Mutating a minibinder against a Bordetella YCII-related protein

An arginine stands out in the tail of this target, a YCII-related domain-containing protein from Bordetella. Its side chain offers a positive charge and a long stem to lean on, and its backbone can pair with a binder strand. All structures and effects here come from a structure prediction model, and real binding may differ.

Target sequence: MSRYVICYQGDRDPPRQEERRLVSSLNKHAKVIEQIPGSILVDGAEAEIAAALDRLELWTFSPERSVRIRPPHKRIKQPA

Starting binder, 81 residues: STLSLTITIVDENPGKEIEEIELDELDDETIEIIVITEDGERFTFTIPKNAKATIRMGEDGVSIIYQVGNKVSRERRRFEN

Structure prediction before any mutation:
Amino acid sequence: MSRYVICYQGDRDPPRQEERRLVSSLNKHAKVIEQIPGSILVDGAEAEIAAALDRLELWTFSPERSVRIRPPHKRIKQPA
Amino acid sequence: STLSLTITIVDENPGKEIEEIELDELDDETIEIIVITEDGERFTFTIPKNAKATIRMGEDGVSIIYQVGNKVSRERRRFEN
Repeated sequence: MSRYVICYQGDRDPPRQEERRLVSSLNKHAKVIEQIPGSILVDGAEAEIAAALDRLELWTFSPERSVRIRPPHKRIKQPA
Repeated sequence: STLSLTITIVDENPGKEIEEIELDELDDETIEIIVITEDGERFTFTIPKNAKATIRMGEDGVSIIYQVGNKVSRERRRFEN
């Protein structure tokens, strides 16, 4: 079980009903952690996620990546 | 102000991996996200601090989808050729 991000590749928001059905299907055998239109973070088995995306166009999925994130730098107004 | 930024990262291009994310708070409401690839390319997005965002490295560019409240925004940067 790993985290995956499911992304819609279209230029616009995915069709609402298609995304709702996809999320419902994902919840059968996986756990949806976060979603915004066109981007679904899910925890589950790769095979179950691939099955939920079967026959859907423009949807892809990939493992969630851990990358180094530098702490934010605040801009200081100089000279005041 | 409170930083409540959530960033989800996905690489869909094995030859163009994201190496590092830099964050630079521009003012009380906005943050600059700098996506740095393994080969040294840099891509910049400016978004609100209280956003949920997904950054995707795709086959022809890097994109961000971010949501603040009910508003969803999308930006894309293409690779140089």

Each design is compared with the working design, the best so far, which is kept unless a replacement is stated. Residues belong to the binder unless marked as the target's.

Q: Loop residue Asp11 forms a salt bridge with that arginine, the target's Arg65. What does Asp11Gln do to predicted affinity?

A: Leaves it about unchanged. Glutamine loses the charge pairing but still rests against the arginine, so the bridge seems dispensable in this setting.

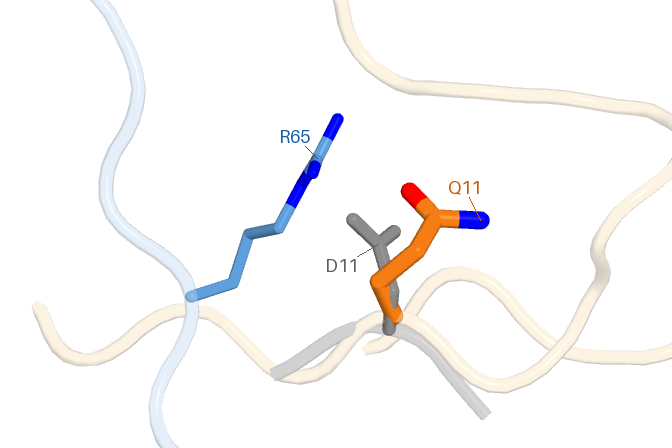
Asp11Gln beside target Arg65, with the old side chain gray, the new one orange and target residues blue. Throughout, dashed lines are the polar contacts of just the one model drawn; the text follows the consensus of the predictions, so the two can differ.

Q: Ile18 touches target Val67, Leu23 lies against target Ile69 and Pro72, and Thr54 hydrogen-bonds to target Ser39. Is the Ile18Trp, Leu23Tyr, Thr54Tyr variant a stronger predicted binder?

A: No, weaker. No reliable complex emerges. The bulky rings may crowd the interface, but none can be blamed individually.

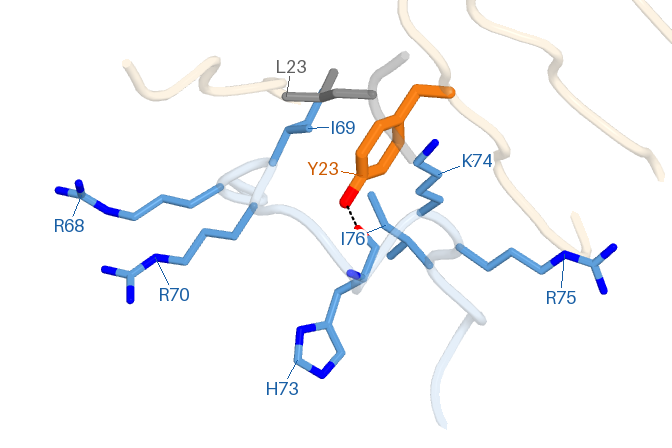
Leu23Tyr with the target stretch around Ile69 and His73.

Q: Ile9, in the first strand, contacts target Arg65 and Val67; Val10 touches target Val5; Glu22 pairs with target Arg70. Is predicted binding preserved, improved or reduced after Ile9Val, Val10Ala and Glu22Arg?

A: Greatly improved, and this becomes the working design. Val9 and Ala10 keep the same partners, while Arg22 makes no lasting contact. Asp11 and Asn13 gain backbone hydrogen bonds to target Pro63 and Arg65, respectively. Smaller side chains may let the loop settle closer, though no mutation is tested alone.

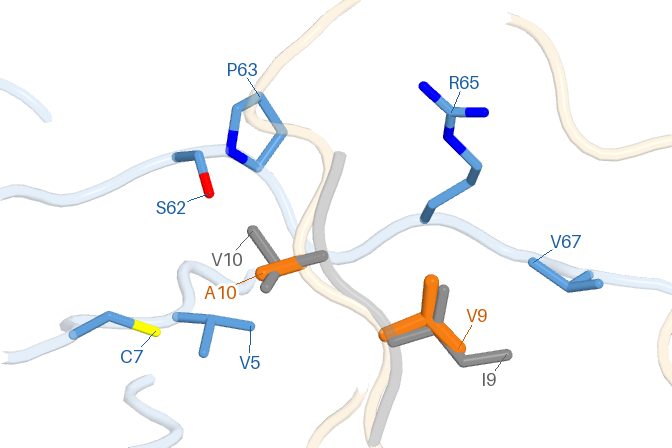
Ile9Val and Val10Ala near target Val5, Arg65 and Val67.

Q: Glu12 grazes the target near Ser62, Glu25 lies against target Pro72 and Lys74, and Tyr66 brushes target Ile36. What do Glu12Pro, Glu25Arg and Tyr66Ile do to predicted affinity?

A: Lower it sharply. Pro12 and Ile66 make no stable contact, and Arg25 keeps only its backbone bond to target His73. A stiffened loop or a positive charge beside the basic tail could each contribute.

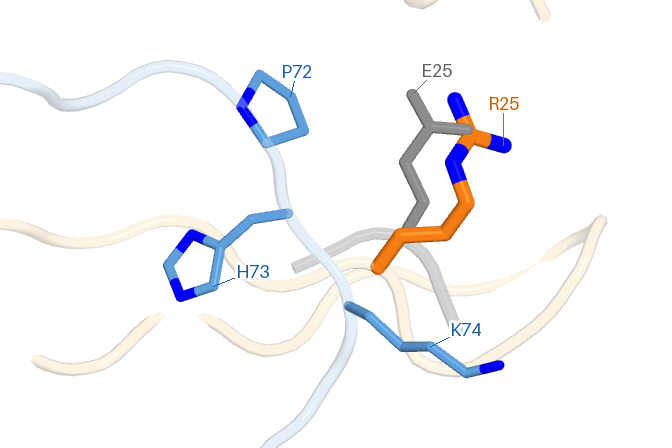
Glu25Arg with target Pro72, His73 and Lys74.

Q: Asp11 holds target Pro63 and Arg65, Ile31 skims target Pro72, and Arg56 meets target Cys7 and Gln9. Is the Asp11Asn, Ile31Val, Arg56His variant predicted to bind more strongly?

A: No, more weakly. Asn11 loses the salt bridge and backbone bond, Val31 falls out of contact, and His56 retains only target Cys7. These losses may add up.

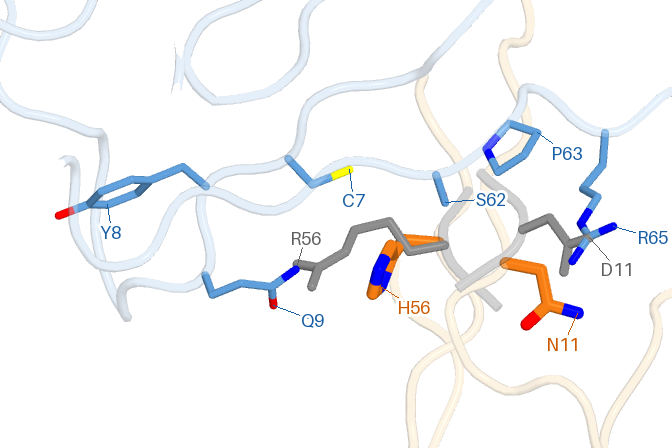
Asp11Asn and Arg56His near target Cys7, Gln9 and Arg65.

Q: Thr8 sits against target Val5 and Leu41, Asp11 bridges to target Arg65, and Glu12 makes glancing contacts. Do Thr8Tyr, Asp11Gln and Glu12Gln preserve, improve or reduce modelled binding?

A: They greatly reduce it. Tyr8 hydrogen-bonds to target Glu34 and both glutamines find partners, but the salt bridge and neighboring backbone bonds to target Arg65 disappear. The new bonds apparently cannot compensate.

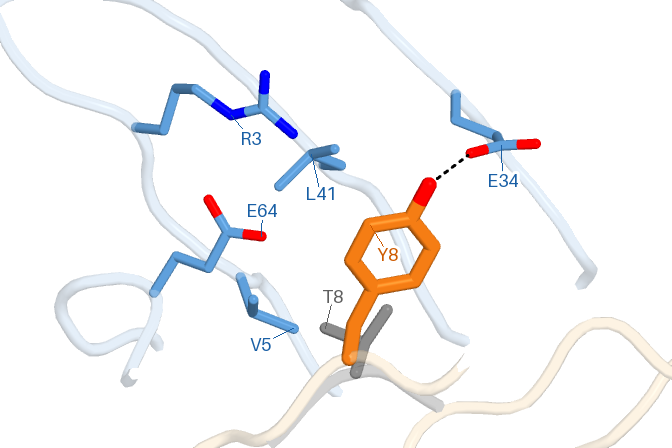
Thr8Tyr among target Val5, Glu34 and Leu41.

Q: Arg56, in the fifth strand, touches target Cys7 and hydrogen-bonds to target Gln9. What does Arg56Pro do to expected affinity?

A: Lowers it steeply. The model finds no convincing placement. Proline lacks the backbone NH used in sheet pairing, so the strand itself may suffer.

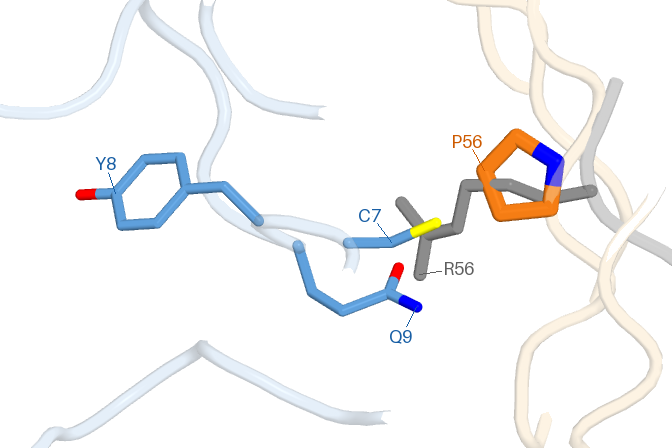
Arg56Pro beside target Cys7, Tyr8 and Gln9.

Q: Asp11 pairs with target Arg65, Ala53 grazes target Ile36, and Thr54 bonds to target Ser39. Is the Asp11Tyr, Ala53Pro, Thr54His variant a stronger predicted binder?

A: No, much weaker. His54 bonds to target Glu34 and Ser39, but Tyr11 gives up the salt bridge and Pro53 makes no steady contact. Proline in the strand is one plausible cause.

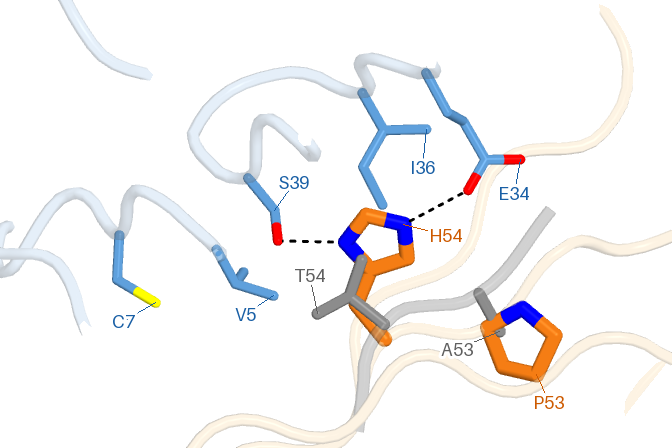
Thr54His and Ala53Pro near target Glu34, Ile36 and Ser39.

Q: In the working design, Asp11 has a backbone bond to target Pro63 as well as its salt bridge. Is predicted binding preserved, improved or reduced by Asp11Gln alone?

A: Reduced. Both interactions go, as does Asn13's bond to target Arg65. A mutation tolerated at the start now costs something, perhaps because aspartate supports the loop's newer arrangement.

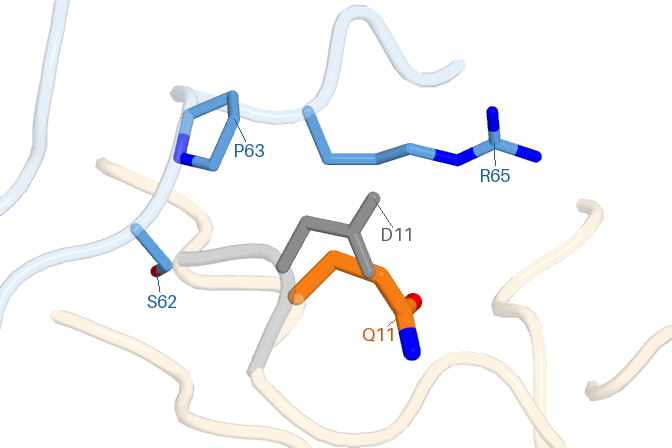
Asp11Gln with target Ser62, Pro63 and Arg65.

Q: Glu12 only brushes target Cys7, Gln9, Thr60 and Ser62. What does Glu12Gln do to computed affinity?

A: Lowers it greatly. Gln12 packs closer and bonds to target Thr60, yet Asp11 and Asn13 lose their backbone bonds to the target. The local gain may pull the loop out of position.

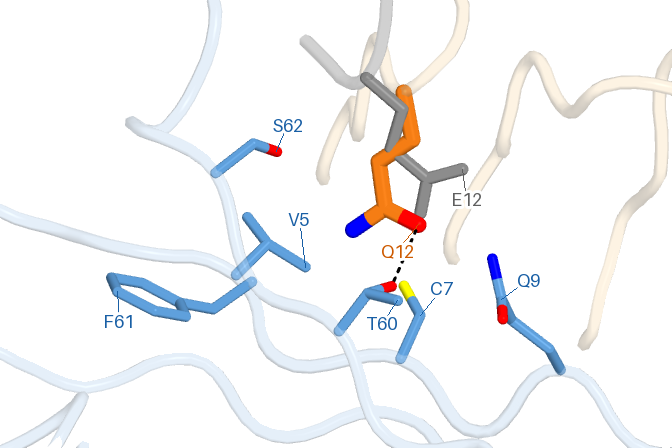
Glu12Gln near target Cys7, Thr60 and Ser62.

Q: Val9 pairs its backbone with target Arg65 and touches target Val67. Is the Val9Gln variant a stronger predicted binder?

A: Yes, stronger, and it becomes the working design. Gln9 hydrogen-bonds to target Arg65 and rests against it, Ile7 takes over the backbone pairing, and Ser4 bonds to target Glu34. The strand appears to slide into a new alignment, with a polar amide suiting the arginine.

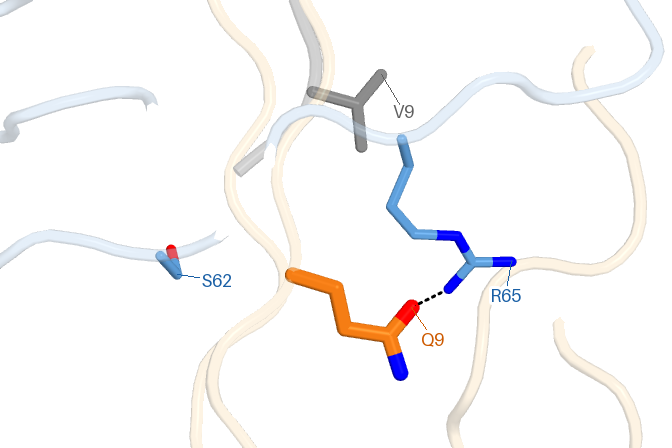
Val9Gln near target Ser62 and Arg65, with the old binder laid onto the new pose.

Q: Ala53, in the fifth strand, scarcely reaches target Ile36. Does Ala53Asn preserve, improve or reduce predicted binding?

A: It reduces it severely. No dependable complex forms. So faint a contact cannot explain this; the position may face the binder's core, where asparagine would fit poorly.

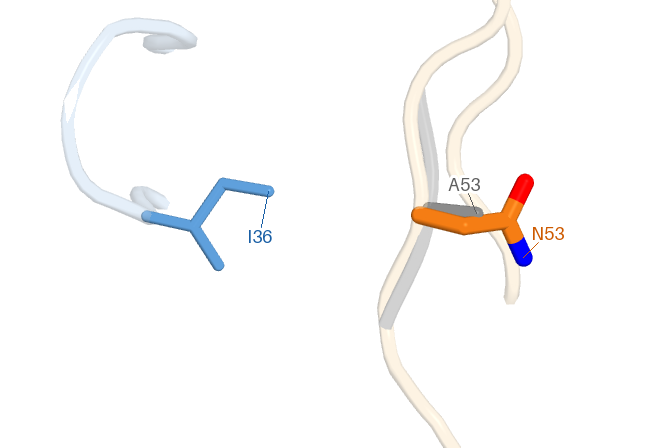
Ala53Asn beside target Ile36.

Q: Glu20, in the second strand, forms a salt bridge with target Arg70. What does Glu20Leu do to predicted affinity?

A: Leaves it about the same. Leucine lies against target Arg68 and Arg70, so packing on their stems may offset the lost charge pair.

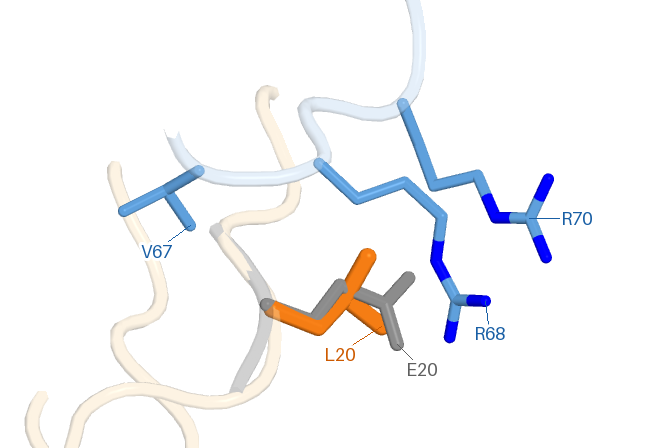
Glu20Leu with target Val67, Arg68 and Arg70.

Q: Ile18 touches target Val67 and bonds through its backbone to target Arg65; Ile31 meets target Pro72, and Arg56 target Cys7. Is the Ile18Val, Ile31Gln, Arg56Ser variant expected to bind more strongly?

A: No, far more weakly. Val18 keeps its packing without the bond, Gln31 loses contact, and Ser56 hardly reaches the cysteine. Thinner packing is a likely cause, with each mutation's share unknown.

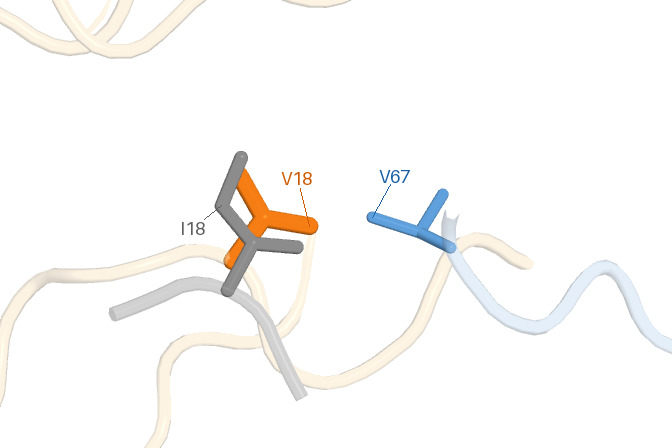
Ile18Val beside target Val67.

Q: Thr54 packs against target Ser39 and hydrogen-bonds to it. Is predicted binding preserved, improved or reduced after Thr54Ala?

A: Greatly reduced. The binder has no credible placement. Alanine removes both the hydroxyl and the branched shape that favors strands, and either could matter.

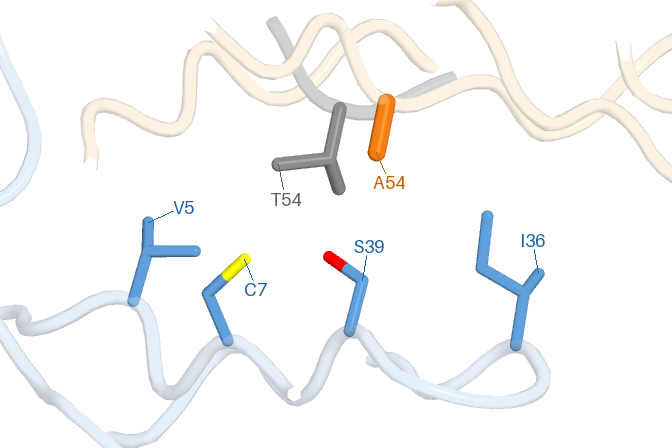
Thr54Ala near target Val5, Ile36 and Ser39.

Q: Leu23 lies against target Ile69 and Pro72, with a backbone bond to target His73. What does Leu23Ala do to modelled affinity?

A: Lowers it sharply. The binder shifts: Ala23 still touches target Ile69 but pairs with target Arg70, and Ile7 loses its hold on target Arg65. Leucine's nonpolar bulk probably keeps the tail aligned.

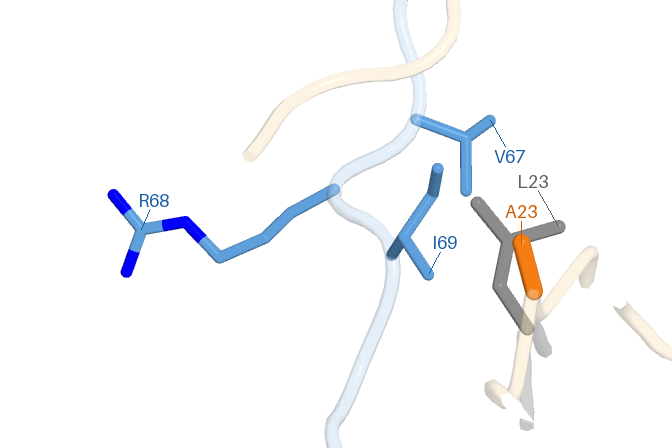
Leu23Ala near target Val67, Arg68 and Ile69, with the old binder laid onto the new pose.

Q: Thr54 still bonds to target Ser39. Is the Thr54Leu variant a stronger predicted binder?

A: No, weaker. Leucine touches target Val5 instead, while Thr6 loses that contact. Together with the alanine result, this suggests that bulk helps but cannot replace threonine's hydroxyl and shape.

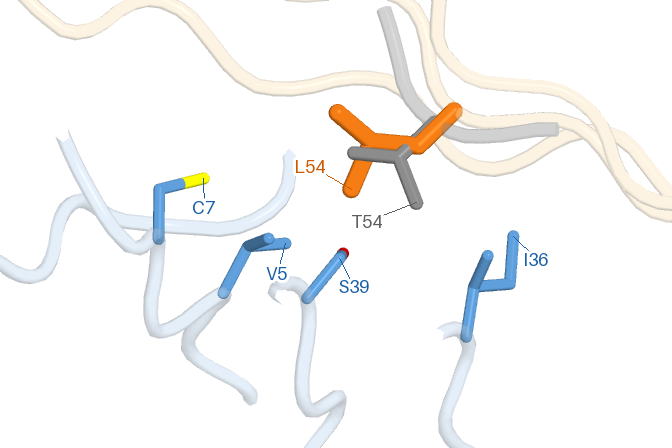
Thr54Leu near target Val5, Ile36 and Ser39.

The best design overall carries Ile9Gln, Val10Ala and Glu22Arg. It is predicted to bind far better than the start, with a confidently modelled interface.

Final binder: STLSLTITQADENPGKEIEEIRLDELDDETIEIIVITEDGERFTFTIPKNAKATIRMGEDGVSIIYQVGNKVSRERRRFEN

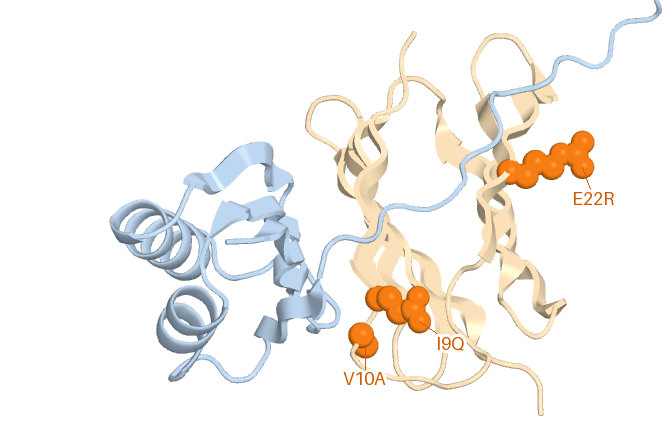
The final complex, with the target pale blue, the binder pale orange and mutated side chains as orange spheres.

The predictions favor a binder that pairs backbones with the target's tail, through Ile7 at target Arg65, Ile21 at target Arg68 and Arg70, and Leu23 and Glu25 at target His73. They favor glutamine at position 9 beside target Arg65 and leucine at 23 against target Ile69 and Pro72. On the target's sheet, threonine at 54 suits target Ser39, while Lys52, Ile65 and Gln67 cover target Ile36. Position 20 accepts glutamate or leucine.

They disfavor proline at 56, asparagine at 53, alanine at 23 or 54, and leucine at 54. Asp11 and Glu12 are best left acidic, although that evidence predates Gln9. Above all, a new side-chain hydrogen bond seems a poor trade when nearby backbone bonds to the target are lost.